# What a nanobody needs against IQGAP1: a walk through the changes

Target, ras GTPase-activating-like protein IQGAP1: MCCLFELLGLAAVTRINAAIRMGNSEKTMAEMMNPEAQLPEVYAFAADLYQKELATLQQQSHDGNLTHLELSVAVEMFSSVALINRALDSGDVSTVWKQ
Starting nanobody (VHH), the first template: QVQLVESGGGLVQPGGSLRLSCAASGFTSSIKWMAWFRQAPGKEREGVSWLNIDDGFTTYVDSVKDRFTISRHNANNTVYLQMNMLKPEDTAIYYCAASTSEAASVRASRYDYWGQGTQVTVSS

Predicted structure:
Amino acid sequence: MCCLFELLGLAAVTRINAAIRMGNSEKTMAEMMNPEAQLPEVYAFAADLYQKELATLQQQSHDGNLTHLELSVAVEMFSSVALINRALDSGDVSTVWKQ
Amino acid sequence: QVQLVESGGGLVQPGGSLRLSCAASGFTSSIKWMAWFRQAPGKEREGVSWLNIDDGFTTYVDSVKDRFTISRHNANNTVYLQMNMLKPEDTAIYYCAASTSEAASVRASRYDYWGQGTQVTVSS
Repeated sequence: MCCLFELLGLAAVTRINAAIRMGNSEKTMAEMMNPEAQLPEVYAFAADLYQKELATLQQQSHDGNLTHLELSVAVEMFSSVALINRALDSGDVSTVWKQ
Repeated sequence: QVQLVESGGGLVQPGGSLRLSCAASGFTSSIKWMAWFRQAPGKEREGVSWLNIDDGFTTYVDSVKDRFTISRHNANNTVYLQMNMLKPEDTAIYYCAASTSEAASVRASRYDYWGQGTQVTVSS
């Protein structure tokens, strides 16, 4: 058993995995925003993208659970994809350079 | 620019309720997120609740889930924090904050505009 912050982080990861399995994009988004999850920034407009892609990764995982590292990497990647897609749709490519 | 004014703080007994208000004025069309943060004496400022202006998405820190509710009245650019079942641990200065970034940031450093804060004291 780790320090209090590591315990809270493990509980947050468990709730994220449960929300992904439930298929509720709003619940998954809420759990990812929780400060105890310690994840990269997420974008509300991309809630459905996160749910769809994280569920796919979860189904492909060894034990049906994503680790904190796997979640962090995936969230950063999907956030970048979401920003790029929106910039392409709007014709505004200035945000692409930040990803 | 944007100005934020909090009200509704005060002294309340454990188990009691308070409703905080944050009135936004100025160039409020640029605001994408509004949030409540709090700071207890000798502690770091911590986020409490977050609201996305465009779609109404809300979230909360675990310690206040099911007790606090963030809400908004579109007509007057006012955000509320309904605080129920208050505990001594909720004692803090509560700050309203606003961000013009679309990122769903929980970090205080990503918030551009701040109110001056309102004191909430939960004590018997």

Everything below about structure and binding, outcomes included, is computed by structure prediction, and none of it has been measured.

## CDR1, CDR2 and CDR3: positions 33, 57, 59, 103 and 106

Round 1 makes two changes to the template, W33Y in CDR1 and A103R in CDR3. (Numbering simply runs along each chain.) The template has no confident predicted pose, so what W33 and A103 touch can't be said. In side-chain terms, W33Y swaps a large aromatic for a smaller one with a hydroxyl, while A103R puts a long positive chain where there was only a methyl group. Flag for W33Y with A103R: predicted affinity DOWN. The variant has no trustworthy pose either, so there are no contacts to explain the drop, and the two changes can't be told apart. The template stays as it was.

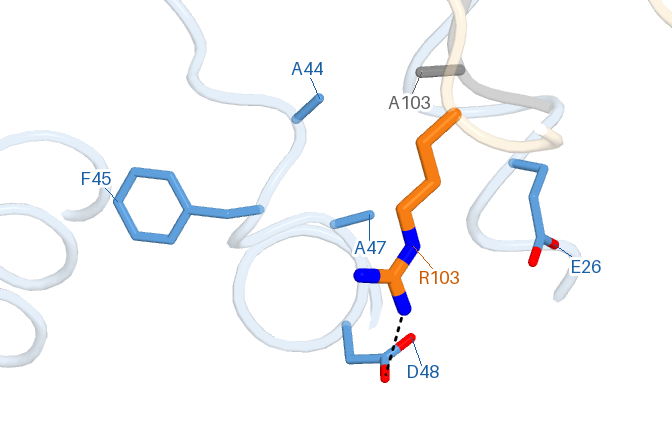
Close-up of A103R, with the old binder laid onto the new pose: old side chain gray, new one orange, and target residues E26, A44, F45, A47 and D48 blue. Only one of the repeated predictions is pictured each time, with dashes for its possible hydrogen bonds; the text counts only contacts that most of the models share.

Round 2 moves to F57L in CDR2 and V106L in CDR3. The first trades a flat aromatic ring for a branched aliphatic chain, and the second makes a greasy side chain slightly longer. The old contacts are again unknown. Consider F57L with V106L, a pair predicted to worsen binding. The new residues can't be placed with confidence, so the loss of the ring at 57 is only one possible reason. The template is unchanged.

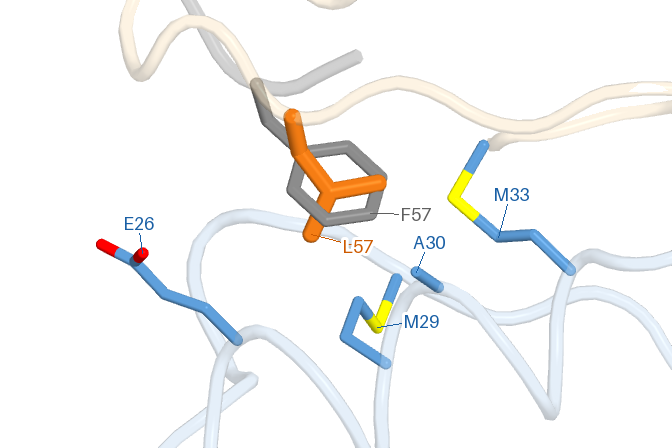
Close-up of F57L beside target residues E26, M29, A30 and M33.

Round 3 pairs F57Y with T59D, both in CDR2. F57Y keeps the ring and adds a hydroxyl, while T59D replaces a small neutral side chain with a negatively charged one. Neither old residue has a reliable contact to report. All told, the F57Y and T59D variant is predicted to bind the target more weakly. It also lacks a confident pose, so the contacts don't say which change matters. The template stays.

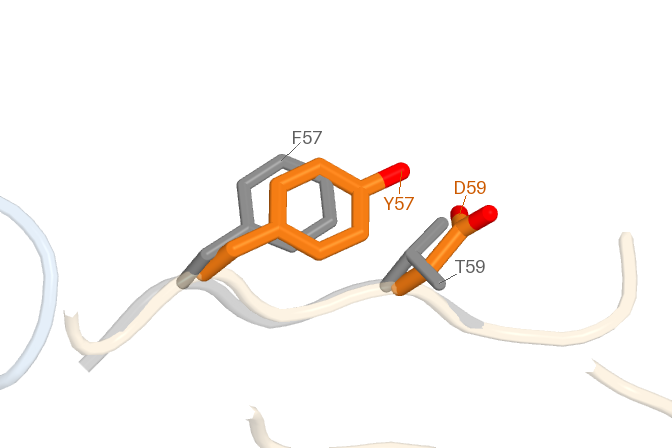
Close-up of F57Y and T59D, with the old binder laid onto the new pose; no target residue is close enough to be drawn.

Round 4 tries F57Y alone, on that same template. The only difference is one hydroxyl on the ring, and F57's own contacts are still unknown. The F57Y variant's predicted binding underperforms the template. So on this background the tyrosine is unfavorable even without T59D, but with no confident pose the reason stays open. The template is kept.

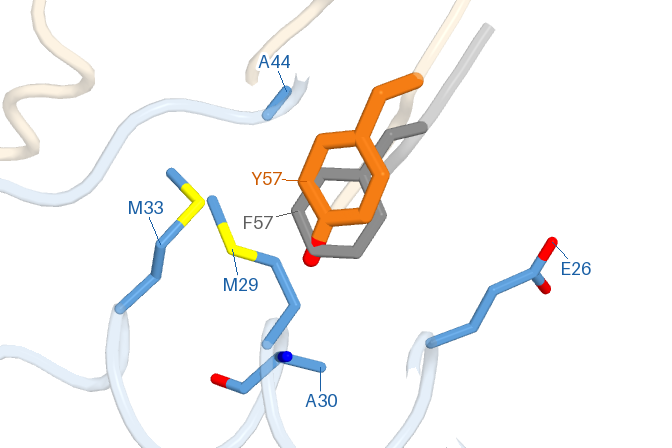
Close-up of F57Y beside target residues E26, M29, A30, M33 and A44.

Round 5 combines F57K in CDR2 with A103F in CDR3. Position 57 goes from an aromatic ring to a flexible positive chain, and position 103 goes from tiny to large and aromatic. The template still offers no dependable contacts for either. Flag for F57K with A103F: predicted affinity DOWN. No confident pose comes with it, so the result can't be pinned on the charge or on the bulk. The template carries on unchanged.

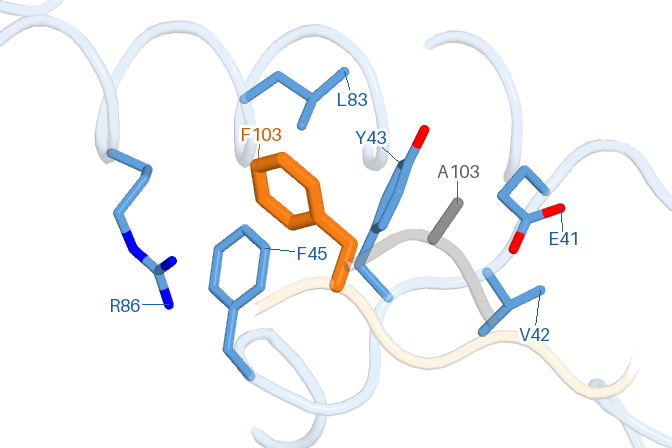
Close-up of A103F beside target residues E41, V42, Y43, F45, L83 and R86.

Round 6 pairs W33F in CDR1 with A103I in CDR3. W33F keeps an aromatic ring but a smaller one, and A103I adds a branched greasy side chain. What the old residues touch is, as before, not known. Consider W33F with A103I, which is also predicted to worsen binding. The pose is not reliable here either, and the contacts explain nothing. The starting design is still the template.

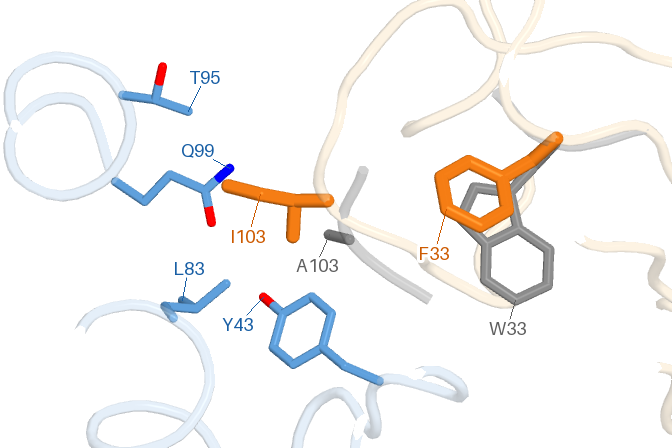
Close-up of A103I and W33F, with the old binder laid onto the new pose, beside target residues Y43, L83, T95 and Q99.

## The CDR2 tip: positions 55 and 58

Round 7 makes two changes in CDR2, D55Y and T58F. D55Y removes a negative charge and brings in an aromatic ring, and T58F turns a small polar side chain into a large greasy one. The old residues have no confident contacts. All told, the D55Y and T58F variant is predicted to bind the target more strongly. This time the pose is confident: Y55 lies against target A44 and F45, while F58 makes only slight contact with target A30 and M33. An aromatic probably suits the greasy A44 and F45 better than an acid does, though the two changes are never separated. This variant becomes the template.

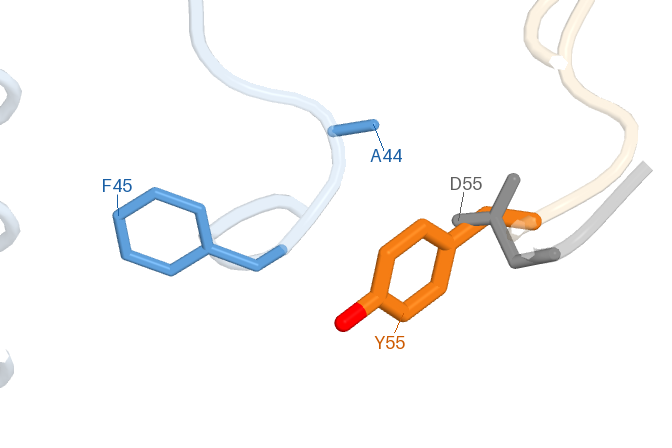
Close-up of D55Y beside target residues A44 and F45.

Round 8 changes Y55R in CDR2 and R110A in CDR3. In the template, Y55 covers target A44 and F45, and R110 forms a salt bridge with target E41. The predicted binding of the Y55R and R110A variant underperforms the template. R55 keeps its contact with A44 and hydrogen-bonds to that residue's backbone, but F45 is no longer covered. A110 has no lasting contact with the target. The lost aromatic contact and the lost charge pair may both count, and this round can't divide the blame. The template from round 7 stays.

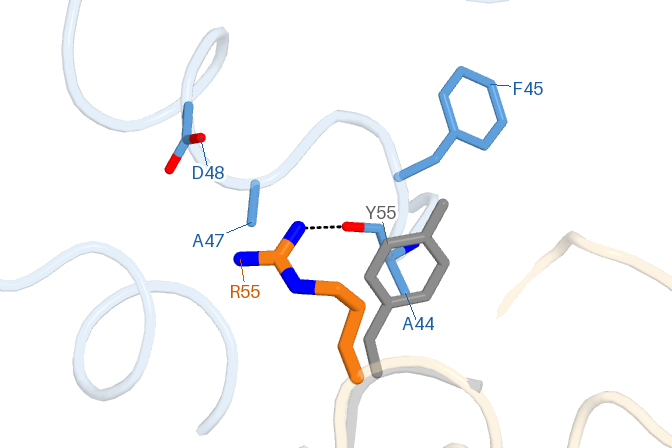
Close-up of Y55R beside target residues A44, F45, A47 and D48.

## Position 57 and its CDR3 partners, 102 and 106

Round 9 pairs F57R in CDR2 with E102I in CDR3. Now the old contacts are visible. F57 nestles among target E26, M29, A44 and A47, while E102 touches target Y43 and forms a salt bridge with target R86. Flag for F57R with E102I: predicted affinity DOWN, by a large margin. The confident pose is gone as well. Isoleucine has no charge to pair with R86, and arginine gives up the ring that sat among M29 and the alanines, so either change could plausibly hurt. The template is not replaced.

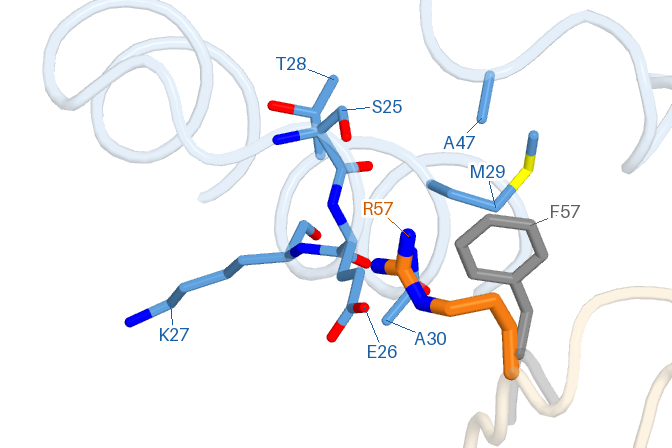
Close-up of F57R, with the variant laid onto the earlier design's pose, beside target residues S25, E26, K27, T28, M29, A30 and A47.

Round 10 brings F57Y back, now together with V106T in CDR3. In the template, F57 has the surroundings just described and V106 rests on target P35. V106T keeps a similar size but swaps a methyl group for a hydroxyl. Consider F57Y with V106T, a pair predicted to improve binding. Y57 touches the same four target residues as F57 did, and T106 still rests on P35, so the listed contacts don't explain the gain. F57Y alone came out worse in round 4, but on a different template, so the benefit may depend on the background, on V106T or on both. This variant is the new template.

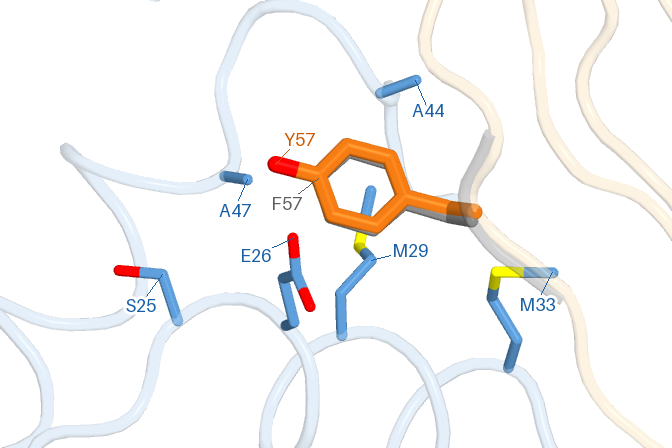
Close-up of F57Y beside target residues S25, E26, M29, M33, A44 and A47.

## The charged end of CDR3: position 110

Round 11 is a single change, R110D. R110 holds a salt bridge with target E41, and the change reverses its charge from positive to negative. All told, the R110D variant is predicted to bind the target much more weakly. It has no confident pose. The likely reason is simple: an acid facing E41 should repel it where arginine attracted it. The template is kept.

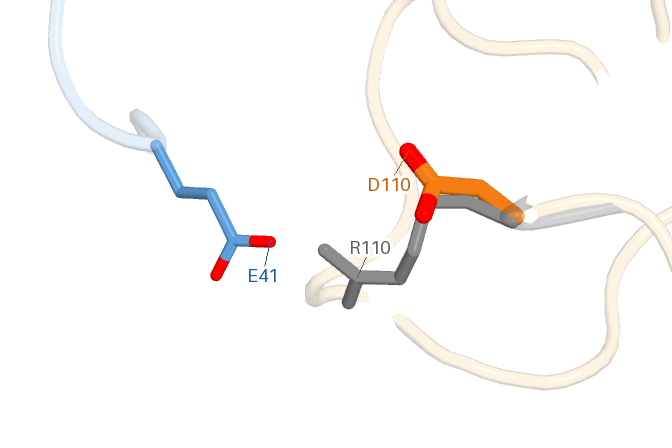
Close-up of R110D, with the variant laid onto the earlier design's pose, beside target residue E41.

Round 12 stays at the same position with R110N, which removes the positive charge but leaves a neutral polar side chain. The residue being replaced is again the salt-bridge partner of E41. The R110N variant's predicted binding roughly parallels the template's. N110 only grazes E41, and elsewhere binder D62 picks up a contact with target E36. Next to round 11, this suggests that the salt bridge itself matters less than keeping a negative charge away from E41. With no clear gain, the template keeps R110.

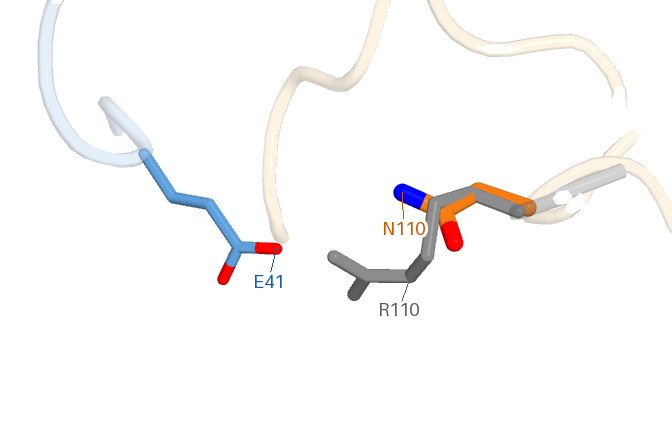
Close-up of R110N beside target residue E41.

## The middle of the interface: positions 33, 52, 59 and 104

Round 13 changes T59S in CDR2. T59 hydrogen-bonds to the backbone of target A30 and also touches A30 and M33. Serine keeps the hydroxyl and drops a methyl group. Flag for T59S: predicted affinity FLAT. S59 keeps the hydrogen bond to the A30 backbone and the contact with M33, losing only the packing against A30. The shared hydroxyl probably explains why so little changes. The template stays with T59.

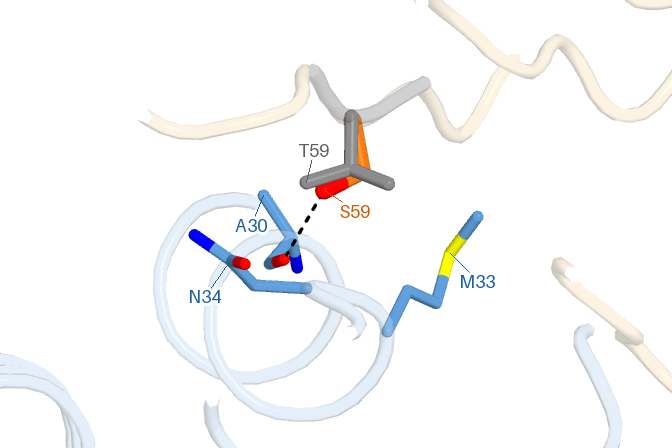
Close-up of T59S beside target residues A30, M33 and N34.

Round 14 puts in two prolines, N52P in CDR2 and A104P in CDR3. N52 sits against target A44. A104 touches target V42, and its backbone hydrogen-bonds to the backbone of V42. Consider N52P with A104P, a pair predicted to worsen binding, and by a lot. No confident pose remains. Proline restricts the backbone, so it may well disturb the backbone pairing at 104, but N52P changes at the same time and could share the blame. The template is unchanged.

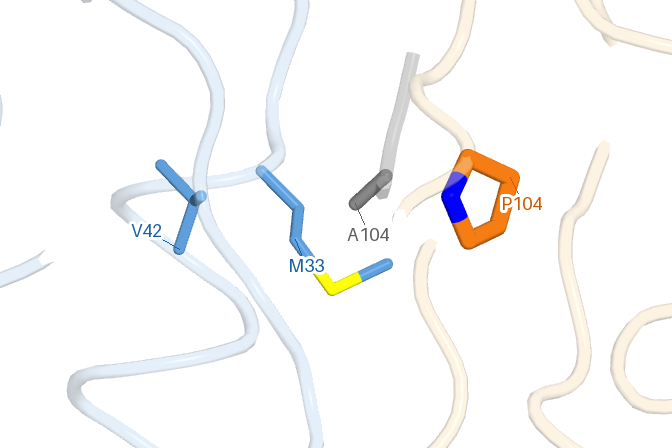
Close-up of A104P beside target residues M33 and V42.

Round 15 returns to CDR1 with W33L. Binder W33 lies against target M33, and the change replaces its broad aromatic surface with a smaller aliphatic one. All told, the W33L variant is predicted to bind the target more weakly. L33 has no lasting contact with the target. Nearby, N52 loses A44 and T59 loses A30, while T59 gains N34, D62 gains E36 and A104 gains M33. Leucine is probably too small to fill tryptophan's place, and the new contacts don't make up for it. The template keeps W33.

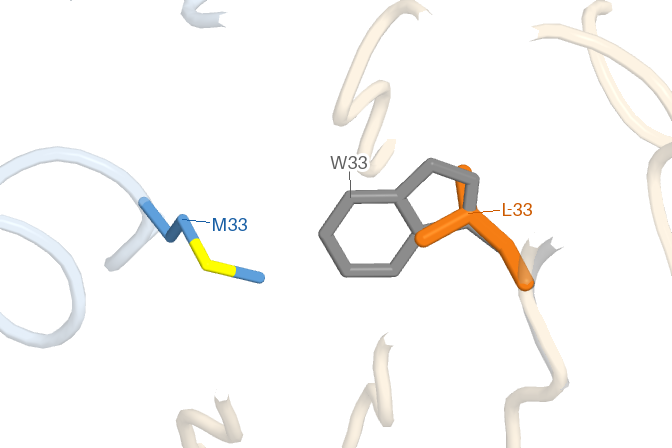
Close-up of W33L beside target residue M33.

Round 16 tests T59D alone, on a template with a confident pose. T59 still has its hydrogen bond to the A30 backbone and its contacts with A30 and M33, and the change puts a negative charge there. The T59D variant's predicted binding falls far short of the template's. The pose is no longer confident. Since serine was tolerated here, the likely problem is the charge, which sits poorly beside the greasy A30 and M33. The template stays.

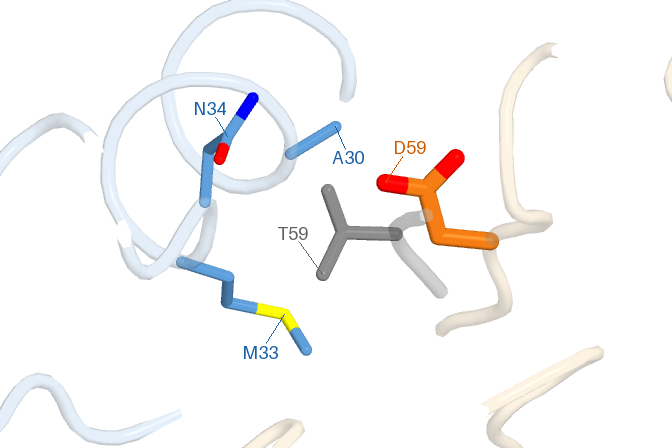
Close-up of T59D beside target residues A30, M33 and N34.

Round 17 changes A104Y in CDR3. A104 touches target V42 and shares a backbone-to-backbone hydrogen bond with it, and the change adds a large aromatic side chain with a hydroxyl. Flag for A104Y: predicted affinity UP, by a large margin. Y104 keeps both links to V42, and its side chain adds packing against target M33 and a hydrogen bond to the M33 backbone. Binder W33 also gains A44, D62 no longer sits near the like-charged E36, and T59 loses its packing on A30. The new side chain's added contacts are the likeliest reason for the gain. This variant replaces the template.

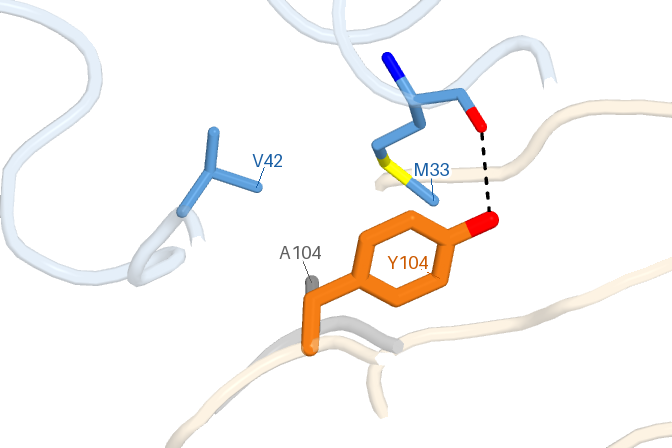
Close-up of A104Y beside target residues M33 and V42.

The overall best is therefore the round 17 design, which carries D55Y, F57Y, T58F, A104Y and V106T. It is predicted to bind far better than the starting nanobody, and its modelled interface is confident.

Best design: QVQLVESGGGLVQPGGSLRLSCAASGFTSSIKWMAWFRQAPGKEREGVSWLNIDYGYFTYVDSVKDRFTISRHNANNTVYLQMNMLKPEDTAIYYCAASTSEAYSTRASRYDYWGQGTQVTVSS

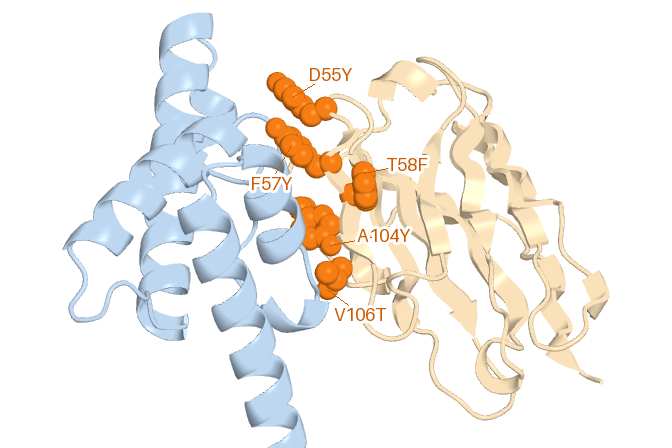
The whole final complex, with the target in pale blue, the binder in pale orange, and the side chains that differ from the start as orange spheres.

## What this target wants from a binder

The predictions favor an aromatic-rich surface over the greasy patch formed by target M29, A30, M33, A44, F45 and A47. Binder Y104 is the clearest case: a single change from alanine to tyrosine gives a large predicted gain while keeping the backbone link to V42. Proline at 104 is best avoided, though it was only tried alongside N52P.

At position 33, tryptophan is favored. Leucine alone is predicted to be worse, and so are tyrosine and phenylalanine, though each of those came with a change at 103. At 57, an aromatic looks best. Leucine, lysine and arginine all fare worse, always in company, while tyrosine loses on the starting design and gains later alongside V106T. At 55, tyrosine suits A44 and F45, with the caveat that its arrival and its removal each came with a second change.

Position 59 wants a small neutral side chain with a hydroxyl: threonine and serine come out about equal, and aspartate is heavily penalized. At 110, arginine or asparagine is acceptable and aspartate is not, as expected opposite E41. E102 pairs with target R86 and looks worth keeping, but its one replacement came together with F57R. A103 touches E41 and Y43 in the final model, and arginine, phenylalanine and isoleucine there all belonged to weaker pairs, so a small residue is the cautious choice. At 106, threonine and valine both rest on P35, and leucine was only tried in a losing pair.

Two framework residues deserve a look as well. D62 is modelled in a salt bridge with target R15 and a hydrogen bond to N34, which argues for keeping it. K65 sits near R15 with the same charge, a possible weak spot that no round tests.